# Mutating a minibinder against a bacterial HPt domain

The target is an HPt domain-containing protein from a Chitinophagaceae bacterium.

Target sequence: MSYNFNPRIDRDFIISMYEEDYPYIAEVFSTTYNQLEPELQLLKQTYFKNDLEATRRLVHKLKPAYGFVGLKEIEALCQDFENRCQTATTTSDLSASFHALMPALEEGCDIIKQEIEKLTAYKP

Starting binder sequence: MSKMEKLKKEESKELQKLIDEIWDKLIGKARKGEDVEEEVSESVEALLLRGLDIAAKLGQGKEFLKRIHKAVKKLRKEIAKIEKEQQ

Backbone model:
Amino acid sequence: MSYNFNPRIDRDFIISMYEEDYPYIAEVFSTTYNQLEPELQLLKQTYFKNDLEATRRLVHKLKPAYGFVGLKEIEALCQDFENRCQTATTTSDLSASFHALMPALEEGCDIIKQEIEKLTAYKP
Amino acid sequence: MSKMEKLKKEESKELQKLIDEIWDKLIGKARKGEDVEEEVSESVEALLLRGLDIAAKLGQGKEFLKRIHKAVKKLRKEIAKIEKEQQ
Repeated sequence: MSYNFNPRIDRDFIISMYEEDYPYIAEVFSTTYNQLEPELQLLKQTYFKNDLEATRRLVHKLKPAYGFVGLKEIEALCQDFENRCQTATTTSDLSASFHALMPALEEGCDIIKQEIEKLTAYKP
Repeated sequence: MSKMEKLKKEESKELQKLIDEIWDKLIGKARKGEDVEEEVSESVEALLLRGLDIAAKLGQGKEFLKRIHKAVKKLRKEIAKIEKEQQ
């Protein structure tokens, strides 16, 4: 039986980067998850303190983490948010974008966590 | 050489230095008969966190991901060989 990634994960990217080295892929996902989880809480705090530049920097940092695990749609949302930061003067200019982005980031984090469980249980 | 090319060259050099340091340390310990499995896992995490940092700085990171994976495979293969030779 072949391993089946969550359909949100770009399987071709994962295999091109890490081959079918599923124990290693689990290490990639675990490292990424551990980096992401505390940063999401900091992002919320930073945005609601109205610190536009710090908010942008955090999203910039989170973006490649979602890329490493093949969540390209979420990586693209991070890029779009960064682009919008360039024309914003305050965080209120970004309210709609942030309230769309934050649930997507949290959902992505849950997808990663569930994938770690699947990878750990996988027997080729 | 562009600013981005210089940064990429420097990050590549620093990544290789980290890979080499991990290799020397863990191969040395394995040859002494020490159990290195936890330190291998910690080293893989360190390499991946460095890869994330590089990707943030450069806006790209695919070649570094492949390079890190290749380095980890080589390390694990050599450790397994050393442990087998000590039985």

All structures here, and all verdicts on whether a mutation raised, lowered or preserved binding, were computed rather than measured.

## Trial 1: A56M

Once A56M was made, the binder was predicted to grip the target far more loosely than the starting design, which served as the first reference.

A56 sat in the binder's second helix and formed a backbone hydrogen bond with the target's H60. With methionine there, the binder could no longer be placed on the target with confidence. A backbone hydrogen bond requires a close approach, which alanine's small methyl group easily allows. The much longer methionine may simply have had no room. The reference kept its alanine.

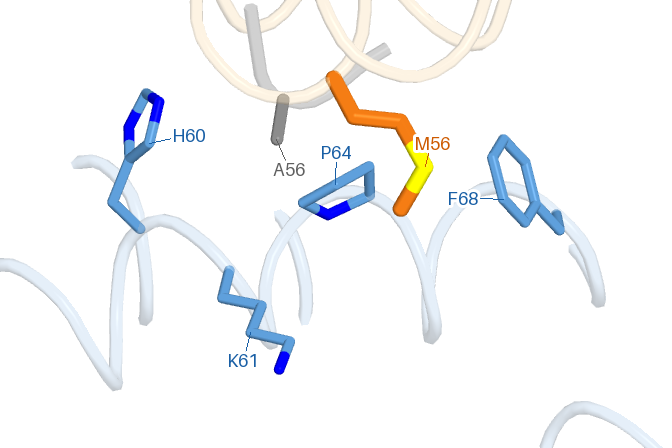
A56M beside the target's H60, K61, P64 and F68, with the old side chain in gray, the new one in orange and target residues in blue. Throughout, dashed lines are the polar contacts of just the one model drawn; the text counts only contacts that most of the models share.

## Trial 2: L65S

Our model estimated that L65S greatly diminished binding.

L65, in the binder's third helix, rested against the target's M17, Y18 and F68, a patch of greasy and aromatic side chains. Serine still touched M17 and Y18 and made a hydrogen bond to the M17 backbone, but the F68 contact disappeared and the binder settled into a different pose. A polar hydroxyl was probably a poor match for this patch, and a new hydrogen bond was no guarantee of a better interface. The mutation was dropped.

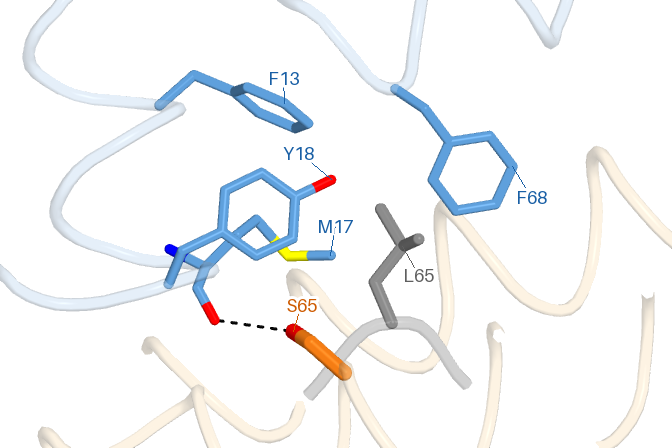
L65S shown with the target's F13, M17, Y18 and F68.

## Trial 3: K66L

K66L yielded a binder that was predicted to hold the target more firmly than the reference did.

The lysine, in the third helix, lay against the target's M17, and the leucine did the same. Since the partner stayed the same, any explanation has to be inferred from chemistry. Methionine offers a nonpolar surface and no countercharge for lysine, so a fully hydrophobic neighbor may have suited it better. K66L was carried forward, and this design became the reference.

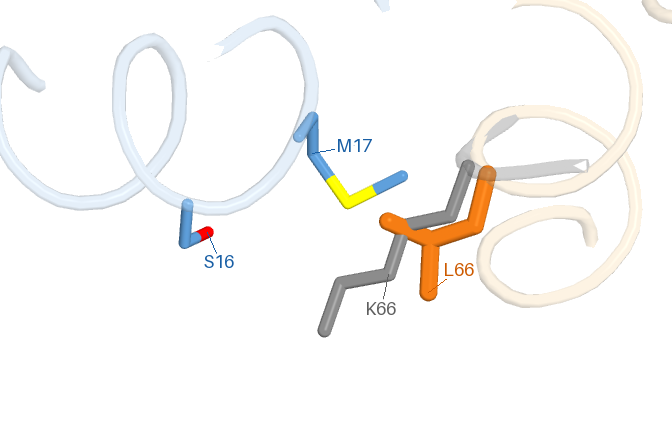
K66L next to the target's S16 and M17.

## Trial 4: L58V

Taken alone, the L58V variant looked likely to bind much less tightly than the reference.

L58 belonged to the binder's second helix and had no consistent contact with the target, yet the valine version gave no reliable model of the complex. The contacts do not explain this. One possibility is that the leucine supported the binder's own fold: valine is shorter, branches close to the backbone and is less comfortable in a helix. L58 stayed.

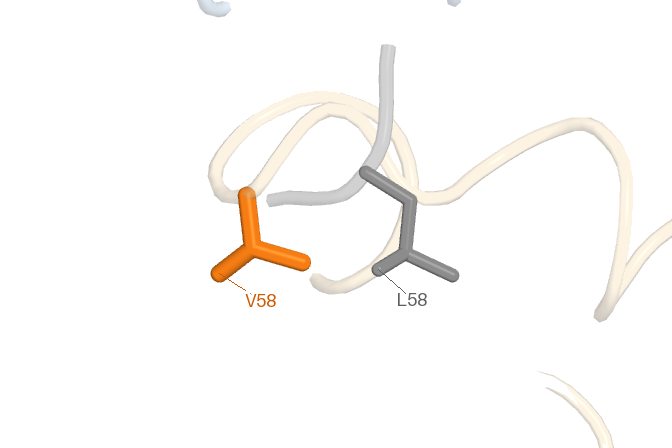
L58V, with the variant laid onto the earlier design's pose and no target residue near enough to be drawn.

## Trial 5: L65A

L65A was expected to leave binding about as it was.

In the current reference, the binder's L65 touched the target's M17 and F68, and alanine kept both contacts despite its size. The comparison with serine is useful, although that trial predated K66L. Both replacements were small, but only the polar one was costly, which suggests that nonpolar character mattered more than bulk here. With no gain from alanine, the reference retained leucine.

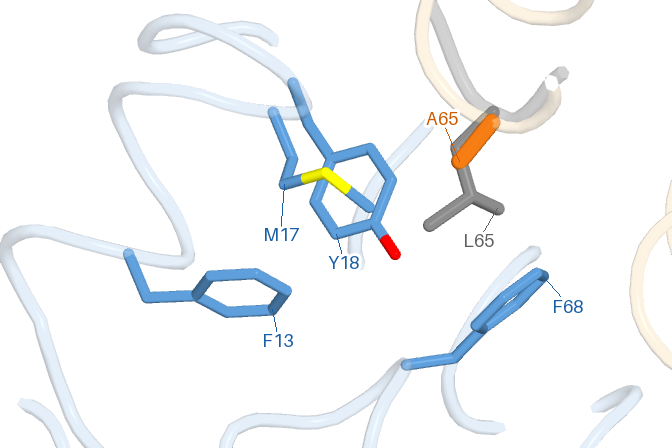
L65A shown with the target's F13, M17, Y18 and F68.

## Trial 6: L66I

With L66I, predicted binding stayed roughly level.

Isoleucine leaned on the target's M17 just as the binder's leucine had. The two side chains have the same atoms and differ in where they branch. Their similar showing fits the idea that this spot favored a hydrophobic neighbor for M17 without demanding a precise shape. L66 remained in the reference.

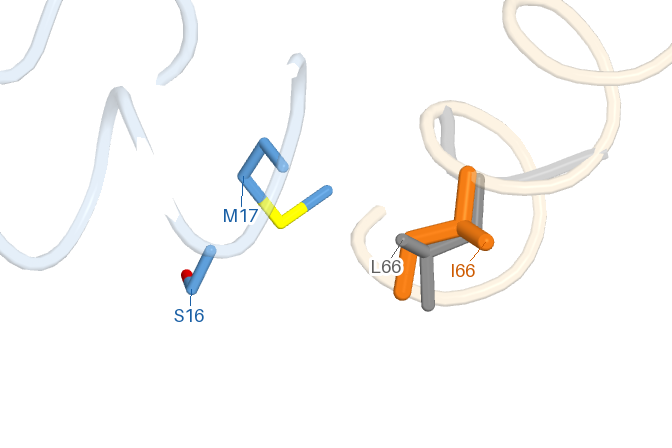
L66I next to the target's S16 and M17.

## Trial 7: H69L

With H69L in place, the binder's computed grip was far weaker than that of the reference.

H69, in the third helix, nestled among the target's Y18, E19, D21 and Y24 and formed a hydrogen bond with D21. The leucine variant had no dependable docked arrangement. This part of the target mixes aromatic rings with acidic side chains, and histidine can serve both, offering a flat ring and polar nitrogens. Leucine has neither feature, which plausibly accounts for the loss. It was not adopted.

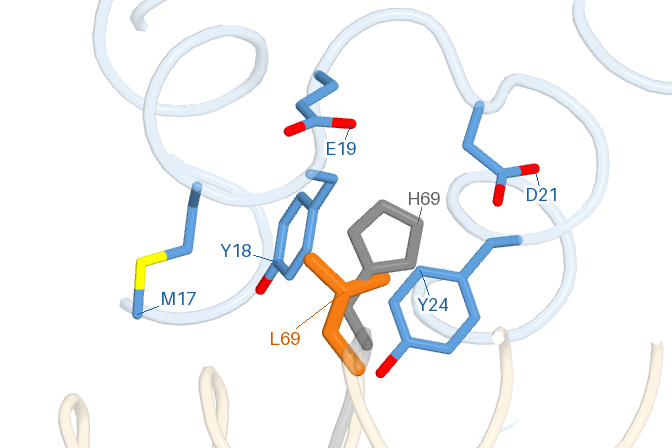
H69L among the target's M17, Y18, E19, D21 and Y24.

## Trial 8: K62V

The model estimated that K62V made little difference to binding.

The binder's K62, near the start of the third helix, touched the target's M17 in the reference, and valine preserved that contact. The lysine's charge and length therefore seemed dispensable. Still, trading lysine for a hydrophobic residue beside M17 did not repeat the benefit seen at position 66, and the contacts do not say why. The reference was unchanged.

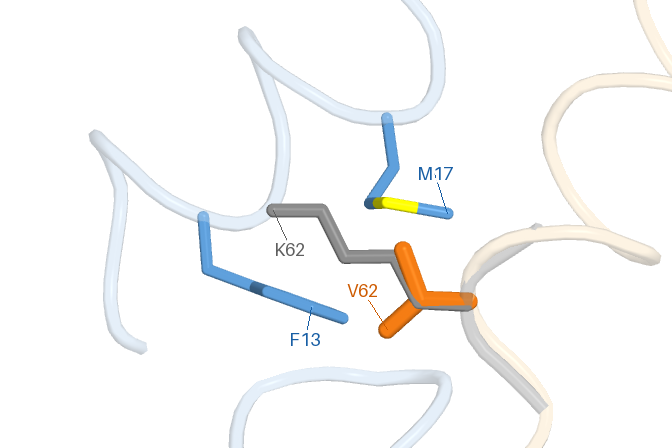
K62V near the target's F13 and M17.

## Trial 9: R76I

R76I produced a binder that was predicted to hold on much less firmly than the reference.

R76, farther along the binder's third helix, formed a salt bridge with the target's E27. After the swap, no trustworthy binding pose emerged. Arginine carries a positive charge at the end of a long, flexible chain, which is well suited to reaching a glutamate. Isoleucine is short and uncharged, so losing that pairing is the likeliest cause. The arginine was kept.

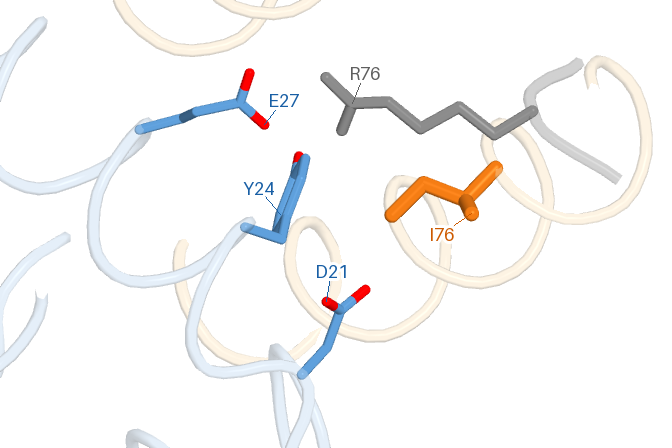
R76I, with the variant laid onto the earlier design's pose, near the target's D21, Y24 and E27.

## Trial 10: K62Y

On its own, the K62Y variant was predicted to bind about as tightly as the reference.

Where the binder's lysine had touched only M17, tyrosine reached the target's F13, M17 and F68 and made a hydrogen bond to E75. An aromatic ring beside phenylalanines and a hydroxyl beside a glutamate are sensible pairings, so the contacts leave the flat result unexplained. Together with K62V, this marked position 62 as tolerant, and showed that a richer set of contacts need not improve the prediction. K62 stayed.

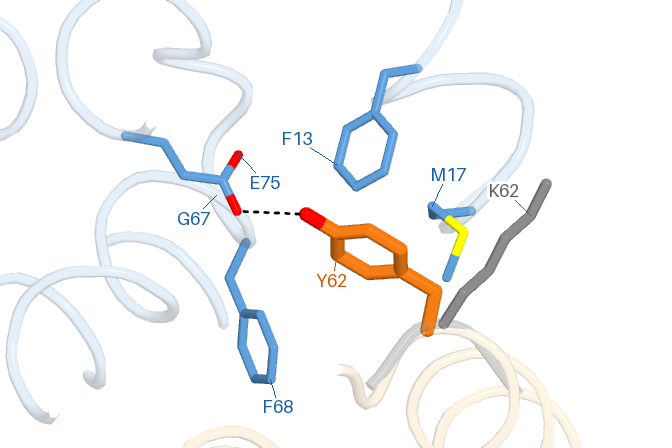
K62Y with the target's F13, M17, G67, F68 and E75.

## Trial 11: K73L

K73L was expected to weaken binding sharply.

The binder's K73, one helical turn beyond H69, made a salt bridge with the target's E19. Leucine lost that bridge and only grazed the target's D21. Both of these acidic residues lie in a loop, where a hydrophobic side chain would have little to gain. The same lysine-to-leucine swap had helped at position 66, but that lysine faced a methionine, whereas this one had a charged partner to lose. The mutation was discarded.

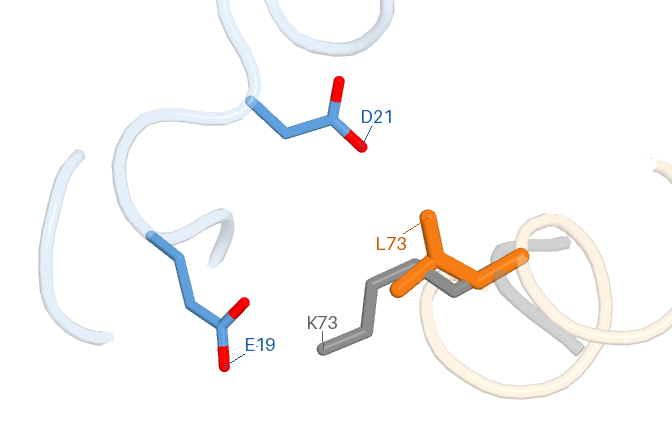
K73L beside the target's E19 and D21.

## Trial 12: L48M

For L48M, computed binding held about steady.

L48, in the binder's second helix, lay against the target's V28 and T31. Methionine maintained those contacts and extended to the target's F68. It is similar to leucine in size and greasiness but more flexible, so it probably filled much the same role. The extra reach brought no clear advantage, and L48 was retained.

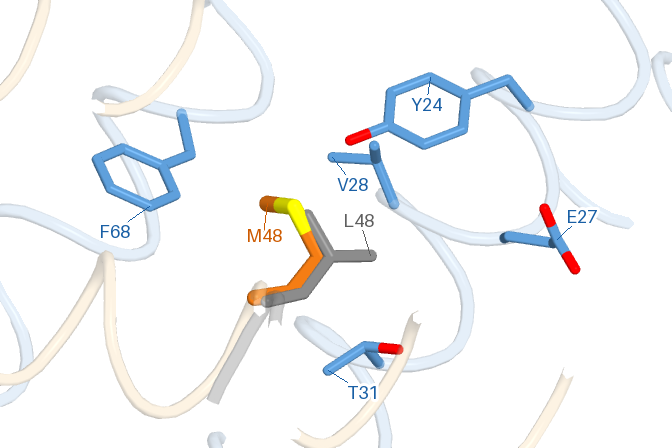
L48M with the target's Y24, E27, V28, T31 and F68.

## Trial 13: G61Y

Once G61Y was introduced, the binder was predicted to grip the target more tightly than the reference did.

G61 sat in the loop between the binder's second and third helices and, lacking a side chain, made no lasting contact with the target. Tyrosine settled against the target's F13, P64, G67, F68 and E75, with a hydrogen bond to E75. Elsewhere, the binder's A55 lost touch with the target's F68.

The ring appeared to cover an underused nonpolar surface while its hydroxyl found an acidic partner. Tyrosine at position 62 had reached several of the same residues without benefit. Position 61 may have offered a better angle, bringing in the target's P64 and G67 as well. G61Y joined K66L in the new reference.

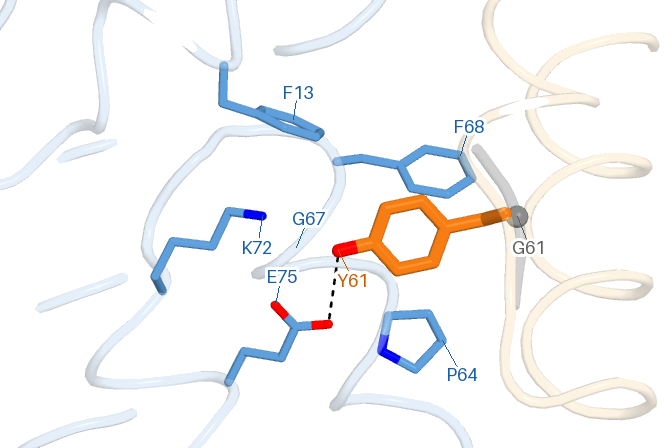
G61Y with the target's F13, P64, G67, F68, K72 and E75.

## Trial 14: I68L

Our model estimated that I68L left binding essentially unchanged.

The binder's I68, in the third helix, only brushed the target's Y24, and leucine did likewise. Elsewhere, the binder's L48 picked up a contact with the target's E27, and A55 regained its contact with F68. These adjustments brought no apparent benefit, as might be anticipated for a conservative swap at the margin of the interface. The reference kept I68.

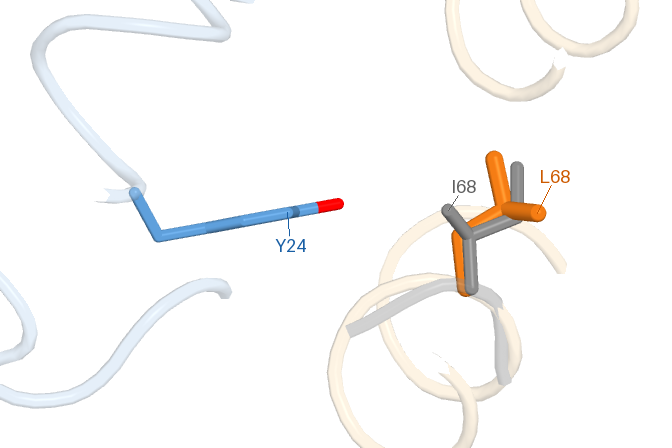
I68L near the target's Y24.

## Trial 15: H69Y

H69Y gave a binder that, in the model, gripped the target about as firmly as the reference did.

Tyrosine kept the histidine's contacts with the target's Y18, E19, D21 and Y24. It also preserved the hydrogen bond to D21 and added another to E19, while the binder's L52 gained a contact with the target's P64. Histidine and tyrosine both combine a flat ring with a hydrogen-bonding group, and leucine, which fared so poorly here, does not. That combination seems to be what the site favored, though these trials did not separate its two parts. H69 was retained.

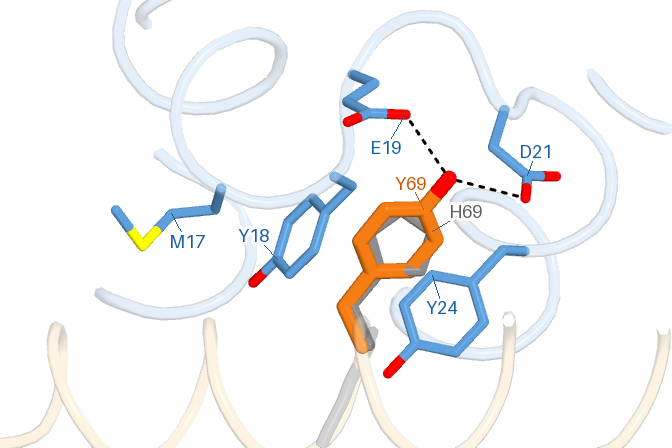
H69Y among the target's M17, Y18, E19, D21 and Y24.

## Trial 16: K73R

Taken by itself, the K73R variant looked likely to bind about as well as the reference.

Arginine formed the same salt bridge to the target's E19 that the binder's lysine had made. Set against the large predicted loss with leucine, this suggests that a long, positively charged side chain was what mattered, and either basic residue could supply it. The reference stayed with lysine.

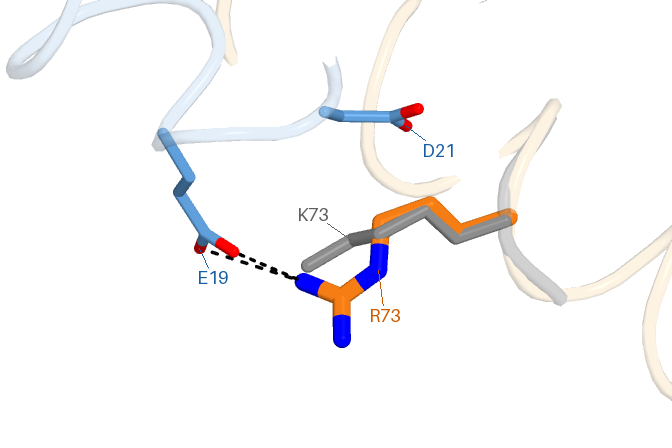
K73R beside the target's E19 and D21.

## Trial 17: L66I

L66I, now tried on the reference containing Y61, was expected to leave binding much the same.

As before, both leucine and isoleucine at this binder position rested against the target's M17. The added tyrosine evidently had not made the site more selective between the two shapes. Leucine was kept.

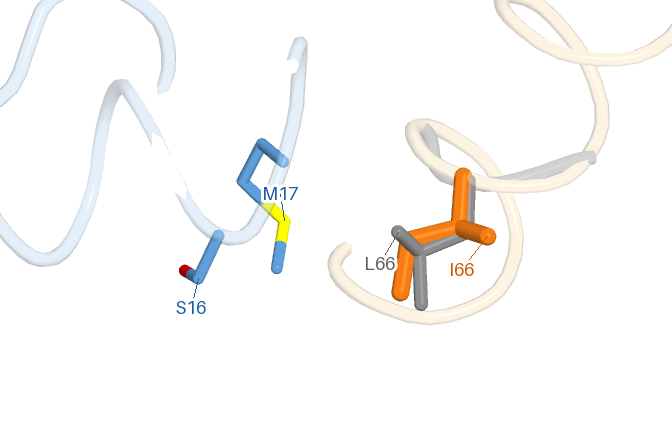
L66I alongside the target's S16 and M17.

## The final design

The best design overall carried G61Y and K66L. It was predicted to bind far better than the starting design, and its interface was modelled with confidence.

Final binder sequence: MSKMEKLKKEESKELQKLIDEIWDKLIGKARKGEDVEEEVSESVEALLLRGLDIAAKLGQYKEFLLRIHKAVKKLRKEIAKIEKEQQ

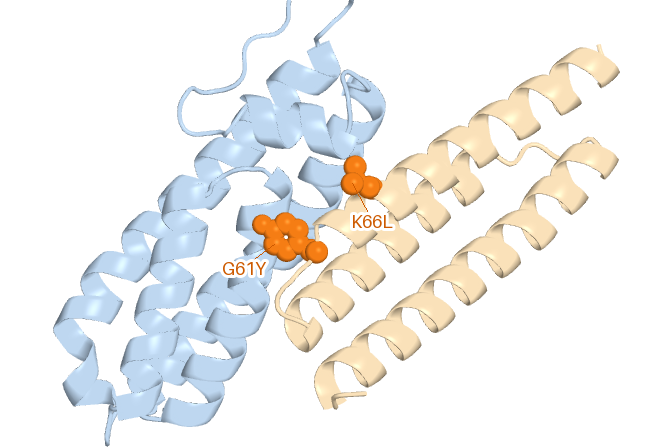
The whole final complex, with the target in pale blue, the binder in pale orange and the side chains changed by G61Y and K66L as orange spheres.

## What this target wants from a binder

The predictions favor nonpolar coverage around the target's F13, M17, P64 and F68. On the binder, that means a tyrosine at position 61, whose hydroxyl can also reach the target's E75, and leucine or isoleucine at 66 against M17. Position 65 accepted leucine or alanine, while serine was strongly disfavored. The second helix supplied further hydrophobic contact through V44, L48, L49, L52 and A55, although only L48 was varied, and methionine served about equally well there.

At the target's acidic D21, E19 and E27, the predictions favor polar partners. Binder position 69 did best with a ring that can hydrogen bond, either histidine or tyrosine. Position 73 called for lysine or arginine opposite E19, and position 76 for its arginine opposite E27. An aliphatic replacement at any of these brought a large predicted loss.

The predictions also favor keeping the binder's A56 small where its backbone meets the target's H60, and leaving L58 in place even though it lay outside the interface. Binder positions 62 and 68 tolerated the changes tried, but neither offered a gain.